A tyrosine stands out on one helix of the target, a YlbF family regulator from Bacillota, because two helices of a 75-residue minibinder gather around it. Every structure and binding verdict here comes from computation, and none from experiment.

Target sequence: MMESQMKDALDNFVKEMKETEVCKRYYYQLGKIKKNPELFKKVNEYRQKNYEIQNTCQESELFEKMDAFEREYEKFRDNPIVDDFLRAELALCRMIQEINIFITDEIGFE

Starting binder: MLEFFKGLSSEAVKIILFLLADLFEKRKKKSGGDSPEELAKEMEDLVKEVAKVSGQDPQEFLNLFYAYNQVRYNQ

The two are predicted to dock like this:
């Protein structure tokens, strides 16, 4: 079980995180895209395929598979509802990454 | 470990899960652990289980996890 002082600090941090424009935009766009289940399903497929190519593809095939993947989803990404969500999602991921880099640097994890 | 995530807010779970994922990936690459395919599947299963025990939608968490990994590869 987490120490009570650590839990309080985490709760306060999350409270402040929720007030950022990045977090507010993410939840706003998430709400919008979820109202269109077919688009949300295709976003799910898009994200999963990218992950699979990046993590399971052999080095010699990576560029070819990424090129084909980008062509397959080019028109999908032109949809403004999709583009708005993907941009907000990426911004949230970058904020979380920055937080995690800061934590690992300050504590000394490597 | 999964019991740790019970009762946490969605945002707290996301931060902790992705931090742990970053640390575990670094450790497994350093030690020459599982194959890339096995590691990817293990991480997907972990994300789904954490979502379930924290009362979150597993597919929603997976999508964000996949997006987060996109940031890790290029930045």
């Amino acid at each position: 079980m987490m120490e009570s002082q650590m839990k309080d600090a985490l709760d306060n941090f999350v409270k402040e995180m929720k007030e950022t424009e990045v977090c507010k935009r993410y939840y706003y766009q998430l709400g919008k895209i979820k109202k269109n289940p077919e688009l949300f399903k295709k976003v799910n497929e898009y994200r999963q395929k990218n992950y699979e190519i990046q993590n399971t593809c052999q080095e010699s095939e990576l560029f070819e598979k990424m090129d084909a993947f980008e062509r397959e989803y080019e028109k999908f990404r032109d949809n403004p509802i999709v583009d708005d969500f993907l941009r907000a999602e990426l911004a949230l991921c970058r904020m979380i990454q920055e937080i995690n880099i800061f934590i690992t640097d300050e504590i000394g994890f490597e | 470990m999964l019991e740790f995530f019970k009762g946490l807010s969605s945002e707290a779970v996301k931060i902790i899960l992705f931090l742990l994922a970053d640390l575990f990936e670094k450790r497994k690459k350093k030690s020459g652990g599982d194959s890339p395919e096995e590691l990817a599947k293990e991480m997907e299963d972990l994300v789904k289980e954490v979502a379930k025990v924290s009362g979150q939608d597993p597919q929603e968490f997976l999508n964000l996890f996949y997006a987060y990994n996109q940031v890790r590869y290029n930045q």

That tyrosine is the target's Tyr51. The binder's second and third helices meet it, while its first helix lies against the target's Phe13, Met17 and Ile96. Each round makes one or more changes to the baseline, the best binder so far.

Does predicted binding go down with p.Ile15Lys and p.Asp22Pro? Yes, it goes down, and the starting design stays. Ile15 rests on the target's Phe13 and Met17, while Asp22 only grazes the target. The variant cannot be placed reliably, perhaps because lysine brings charge to a greasy patch or proline disrupts the first helix.

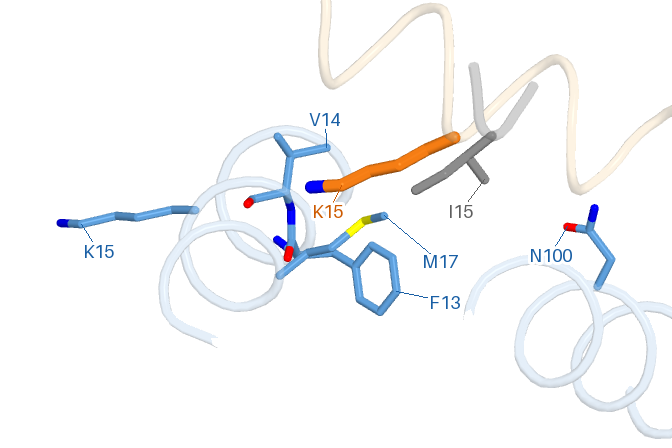
The p.Ile15Lys variant is laid onto the earlier pose, with the old side chain gray, the new one orange, and target residues including Phe13 and Met17 blue. These views use one predicted model apiece and draw its polar contacts as dashes; the discussion ignores those that don't recur across predictions.

How does p.Ala40Leu bind compared with the baseline? About equally well, by prediction, so it is not kept. In the second helix, Ala40 touches the target's Tyr51 and hydrogen-bonds to it through the backbone. Leucine also reaches the target's Asn55, but that bond disappears and the binder's Glu44 leaves Tyr51, plausibly an even trade.

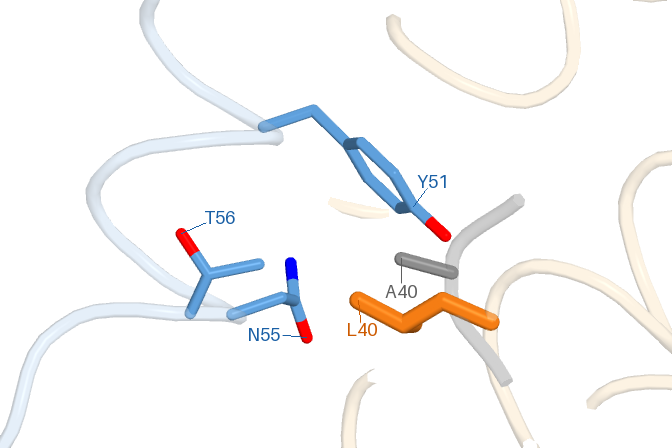
The p.Ala40Leu change appears beside target Tyr51, Asn55 and Thr56.

What do p.Glu11Asp, p.Ile15Ser and p.Gln70His do to the strength of the complex? They are predicted to weaken it and are dropped. In the baseline, Glu11 forms a salt bridge with target Lys18, Ile15 covers the greasy patch, and Gln70 hydrogen-bonds to target Arg47. No dependable arrangement emerges for the variant, so the blame cannot be divided.

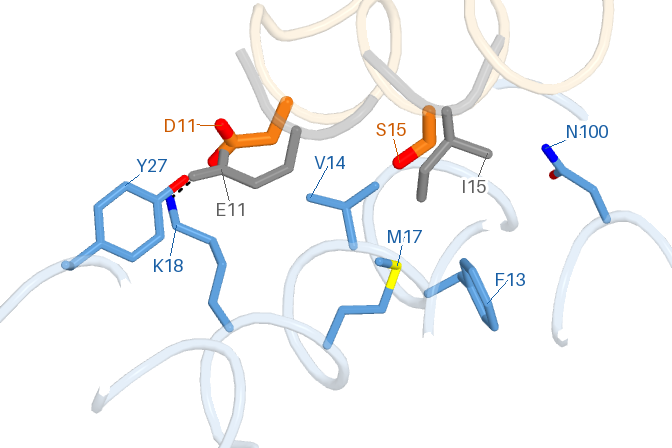
Both p.Glu11Asp and p.Ile15Ser are shown with target Phe13, Met17, Lys18 and Tyr27.

How does predicted affinity respond to p.Ala40Trp, p.Tyr66Ile and p.Arg72Thr? It falls, and the baseline stands. Tyr66 lies across the target's Arg47, Gln48 and Tyr51, Ala40 also meets Tyr51, and Arg72 skims target Gln97. The variant's position is uncertain, though adding bulk at 40 while removing a ring at 66 may spoil the fit around Tyr51.

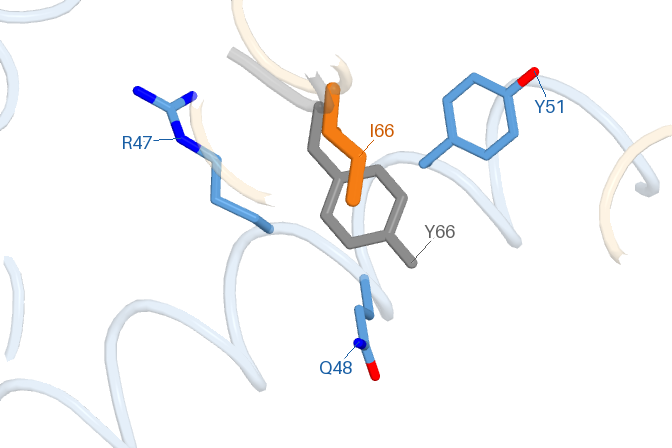
Target Arg47, Gln48 and Tyr51 are drawn around p.Tyr66Ile.

If the binder carried p.Ala67Thr, would its binding get stronger? Yes, it is predicted to, and this becomes the baseline. Ala67, in the third helix, simply rests against the target's Arg47 and Glu89. Threonine hydrogen-bonds to both and also touches the target's Leu90 and Cys93. Its hydroxyl and methyl groups seem well matched to a spot that is partly charged and partly nonpolar.

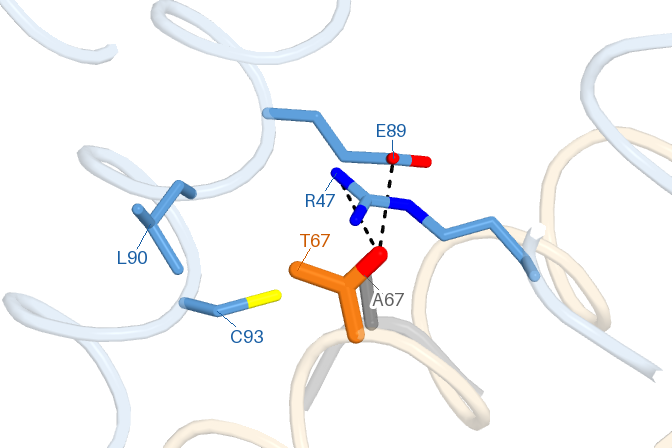
The p.Ala67Thr change sits among target Arg47, Glu89, Leu90 and Cys93.

Is p.Glu37Ala better, worse or the same for binding? Much the same in the model, so Glu37 stays. Glutamate leans on the target's Thr56, whereas alanine hardly reaches it, suggesting that this second-helix contact contributes little.

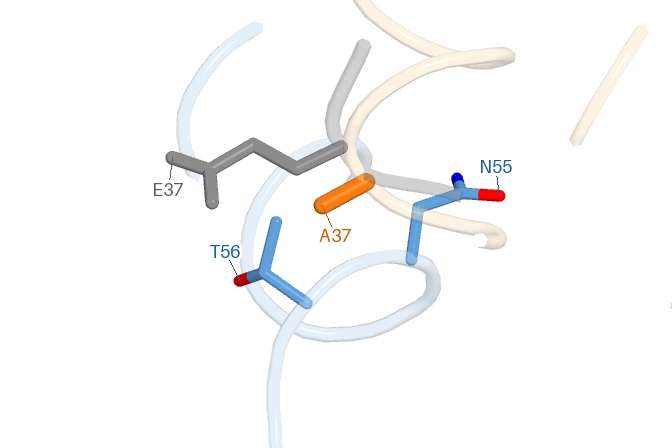
Target Asn55 and Thr56 appear beside p.Glu37Ala.

Do p.Ala40Gly and p.Gln70Phe lower predicted binding? No, it stays level, and neither is adopted in this round. Glycine retains the backbone bond to target Tyr51 but loses alanine's packing. Phenylalanine exchanges glutamine's hydrogen bonds to target Arg47 and Asn50 for nonpolar contact with target Leu90. Gains and losses may cancel.

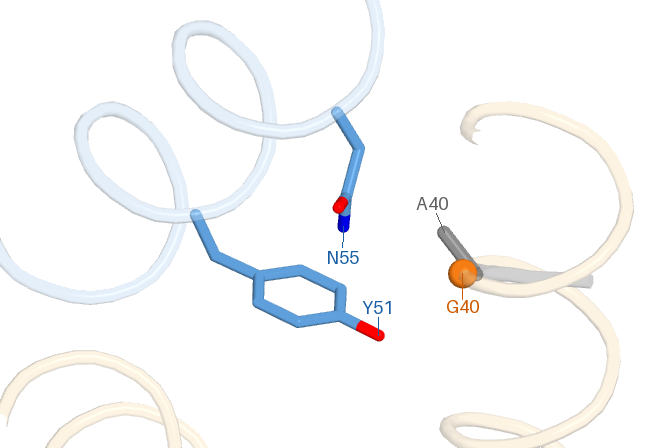
The p.Ala40Gly change is shown with target Tyr51 and Asn55.

How does a variant with p.Leu19Asn, p.Lys28Glu and p.Asn63Ser compare with the baseline? It is expected to bind about as well and is set aside. Position 19 touches target Asn100 either way, and neither side chain at 28 has a steady partner. Ser63 replaces glancing contacts with a hydrogen bond to target Glu89, so a new bond does not guarantee a net gain.

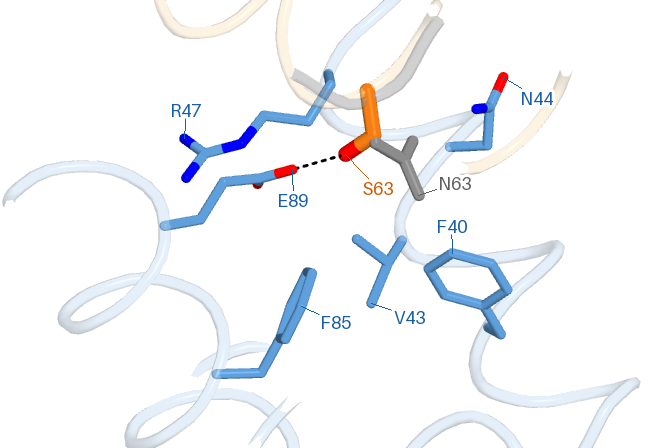
Target residues around p.Asn63Ser include Asn44, Arg47 and Glu89.

What do p.Glu37Val, p.Glu60Trp and p.Gln70Phe do to the complex? They weaken it in the model and are discarded. Val37 still meets target Thr56, and Phe70 again finds target Leu90. Trp60 spreads over the target's Leu30, Ile33, Lys34 and Phe40 but gives up glutamate's hydrogen bond to target Tyr26. The binder's Asp57 and Lys14 also lose their links to target Lys34 and Tyr27, respectively. The added packing may not repay these polar losses.

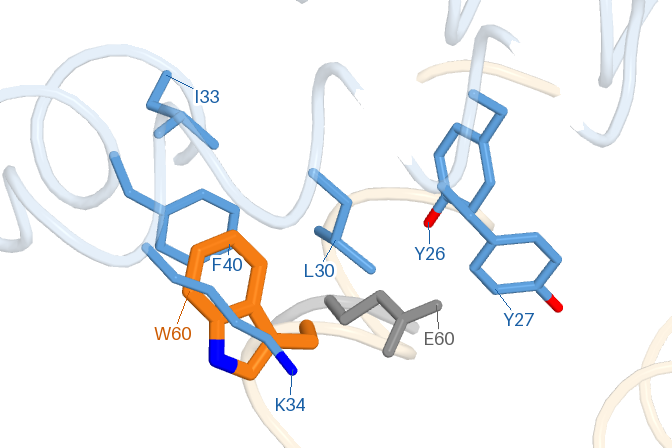
The p.Glu60Trp change appears with target Tyr26, Leu30, Ile33, Lys34 and Phe40.

What happens to predicted affinity with p.Ile15Val, p.Pro36Lys and p.Gln70Phe? It rises, and all three enter the baseline. Valine stays on target Phe13 and Met17, loses target Ile99, and bonds through its backbone to target Asn100. Where proline only brushed target Asn55, Lys36 rests against it and hydrogen-bonds to the backbone of target Gln54. Phe70 again trades hydrogen bonds for target Leu90. Since earlier variants with Phe70 brought no gain, its companions may matter more, but none is tested alone.

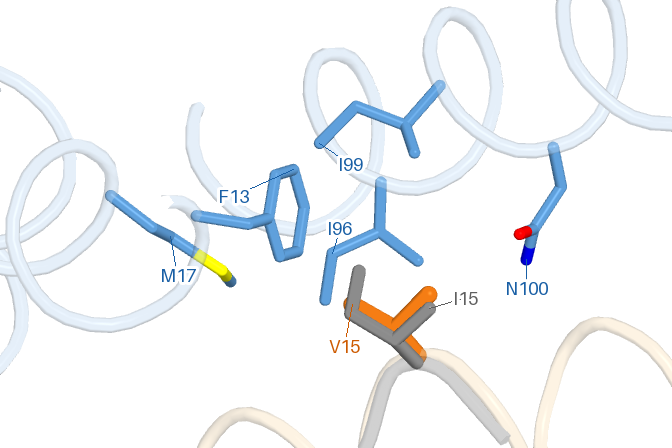
Target Phe13, Met17, Ile96, Ile99 and Asn100 surround p.Ile15Val.

Would p.Thr67His make binding stronger? No, predicted binding stays about the same, and threonine remains. Histidine preserves the hydrogen bonds to target Arg47 and Glu89 and additionally reaches target Leu86. The position apparently has room for a larger side chain that serves the same polar partners.

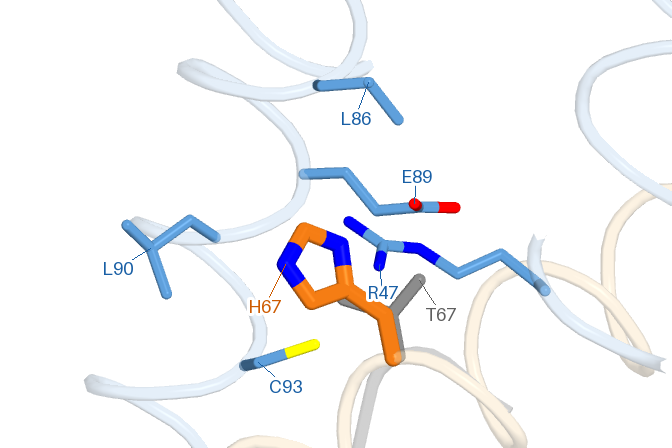
The p.Thr67His change is drawn with target Arg47, Leu86, Glu89, Leu90 and Cys93.

Is p.Phe18Tyr better than the baseline, worse or the same? Worse, by prediction, so phenylalanine stays. Both rings lie against target Ile96, while elsewhere the binder's Gln59 loses its bond to the backbone of target Phe40. A hydroxyl may be unwelcome beside a nonpolar surface, but the local contacts do not explain the drop.

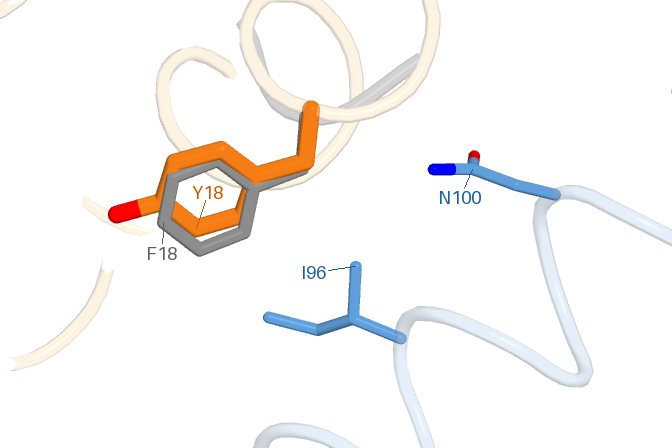
Target Ile96 and Asn100 appear beside p.Phe18Tyr.

Does computed binding go down after p.Ala12Leu and p.Gln59Glu? No, it goes up instead, and both are carried forward. Leu12, like alanine, scarcely touches the target, although the binder's nearby Ser9 now meets target Val14. Glu59 stays against target Phe40 but loses glutamine's bond to that residue's backbone and its contact with target Asn44. These contacts offer no clear reason for the gain.

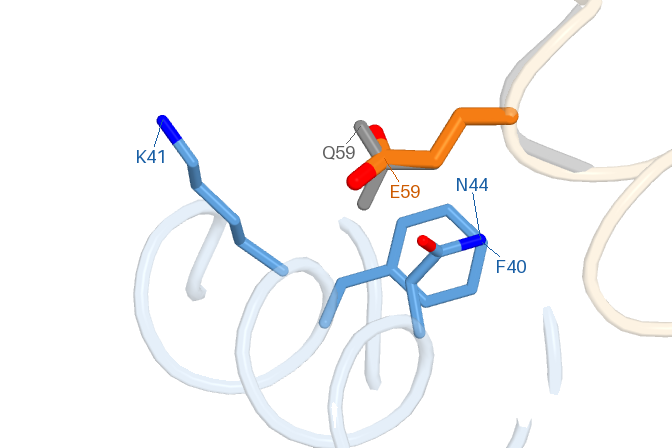
The p.Gln59Glu change is shown near target Phe40, Lys41 and Asn44.

How does the binder fare with p.Ala40Gly, p.Asn63Phe and p.Gln75Asn? It is predicted to bind far more weakly than the baseline, which stands. Gly40 loses the backbone bond and nearly all contact with target Tyr51. Phe63 lies against target Asn44 and Arg47 without asparagine's bond to the Asn44 backbone, and terminal position 75 stays marginal. The salt bridge from binder Asp57 to target Lys34 also goes. Glycine was tolerated earlier, which casts suspicion on Phe63 or the combination.

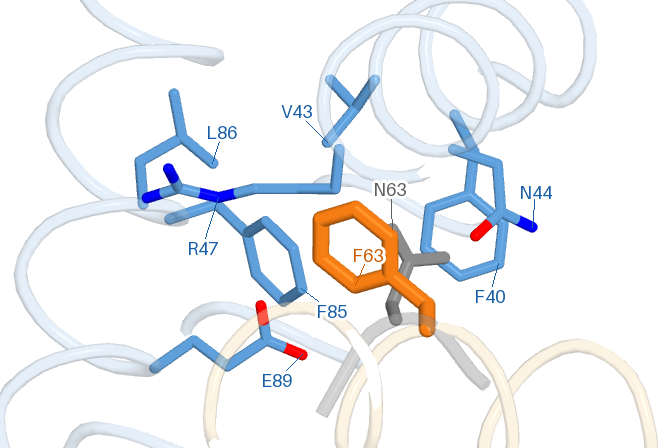
Target residues near p.Asn63Phe include Phe40, Asn44 and Arg47.

What do p.Ser9Pro and p.Asn63Phe do to the strength of the complex? They weaken it, as computed, and are left behind. Loop position 9 touches target Val14 either way. Phe63 now contacts a broad patch including target Val43, Phe85 and Leu86, yet again lacks the bond to target Asn44, and binder Glu60 loses its bond to target Tyr26. The bulky ring may unsettle neighboring polar contacts.

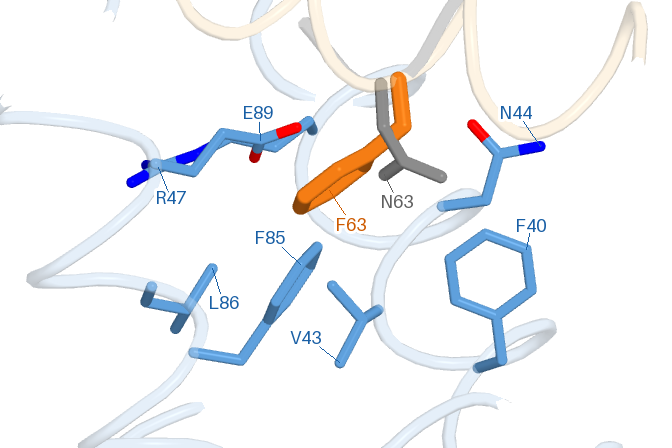
The p.Asn63Phe change appears with target Val43, Asn44, Arg47, Phe85, Leu86 and Glu89.

Where does predicted affinity go with p.Ala40Gly and p.Tyr73Lys? It holds steady, so the baseline is unchanged. Gly40 gives up packing against target Tyr51 and Asn55 but keeps its backbone bond to Tyr51. Late in the third helix, Lys73 settles against target Gln54, which tyrosine only grazed, possibly offsetting the loss.

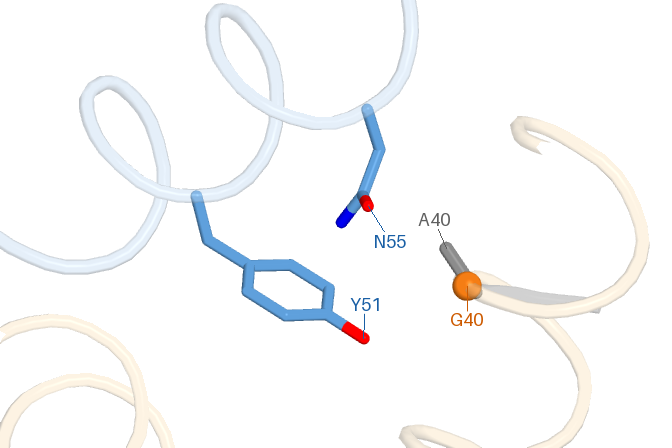
Target Tyr51 and Asn55 are drawn beside p.Ala40Gly.

Would p.Tyr73Lys alone strengthen binding? No, it is expected to stay about the same, and tyrosine is retained. Lysine here only skims target Gln54 and Asn55, much as tyrosine skims Gln54. Together with the previous round, this suggests that neither Lys73 nor Gly40 has much effect.

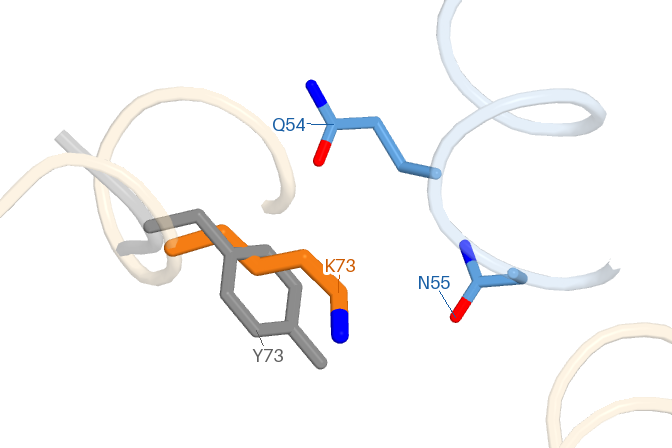
The p.Tyr73Lys change is shown with target Gln54 and Asn55.

Are p.Ala40Leu and p.Arg72Leu together better, worse or the same for binding? Worse in the prediction, and neither is kept. Leu40 still touches target Tyr51 and Asn55 but again forfeits the backbone bond, and binder Lys36 and Glu44 lose their packing there. Position 72 hardly reaches target Gln97 in either form. Leu40 alone was neutral on an earlier baseline, so the cost may come from losing arginine or from crowding the newer Lys36.

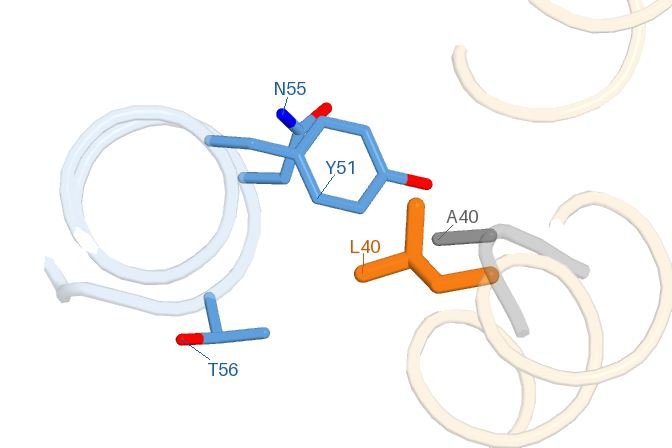
Target Tyr51, Asn55 and Thr56 appear around p.Ala40Leu.

Does predicted binding drop with p.Ser10Ile, p.Phe65Val and p.Phe70Thr? Yes, steeply, and the baseline holds. Position 10 remains at the fringe of target Tyr27. Val65 loses phenylalanine's contact with target Tyr51, Thr70 no longer reaches target Leu90, and binder Ala40 loses its bond to Tyr51. Removing both rings from the third helix probably strips away useful packing, though their shares cannot be separated.

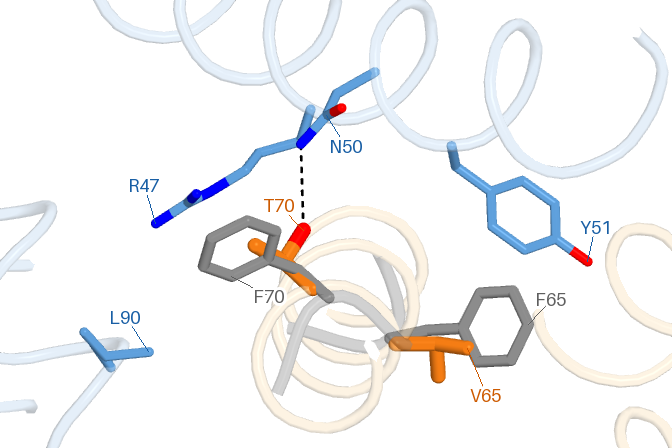
Both p.Phe70Thr and p.Phe65Val are shown with target Arg47, Asn50, Tyr51 and Leu90.

The best design carries p.Ala12Leu, p.Ile15Val, p.Pro36Lys, p.Gln59Glu, p.Ala67Thr and p.Gln70Phe. It is predicted to bind far better than the starting binder, with a confidently modelled interface.

Final binder: MLEFFKGLSSELVKVILFLLADLFEKRKKKSGGDSKEELAKEMEDLVKEVAKVSGQDPEEFLNLFYTYNFVRYNQ

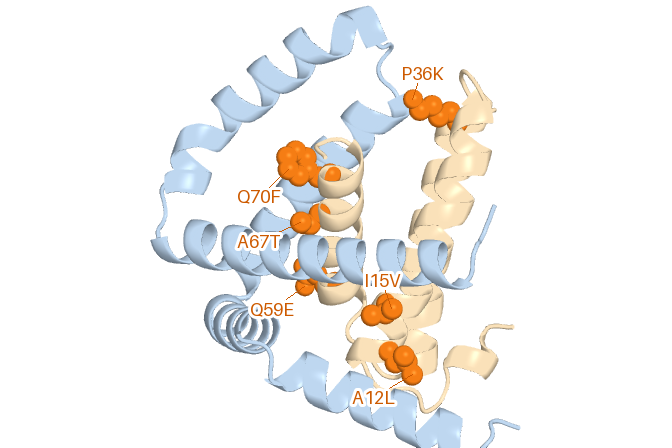
The whole final complex shows the target in pale blue and the binder in pale orange, with side chains that differ from the start as orange spheres.

So what does this target want from a binder? The predictions most clearly favor a side chain at 67, threonine or histidine, that hydrogen-bonds to target Arg47 and Glu89. Around target Tyr51, they favor a small residue at 40 with its backbone bond intact and, judging from combined changes, aromatic rings at 65 and 66. Along the first helix, they favor valine or isoleucine at 15 against target Phe13 and Met17, and phenylalanine over tyrosine at 18. The best design also sets Lys36 against target Asn55 and Phe70 against target Leu90, keeps polar links through Asp57, Glu60 and Asn63, and benefits from the Leu12 and Glu59 pair for unclear reasons.

Binder positions 37 and 73 look more forgiving. On evidence from combined changes, the predictions discourage charged or small polar residues at 15, proline within the first helix, bulky aromatics at 40, 60 or 63, and shrinking the rings at 65, 66 and 70.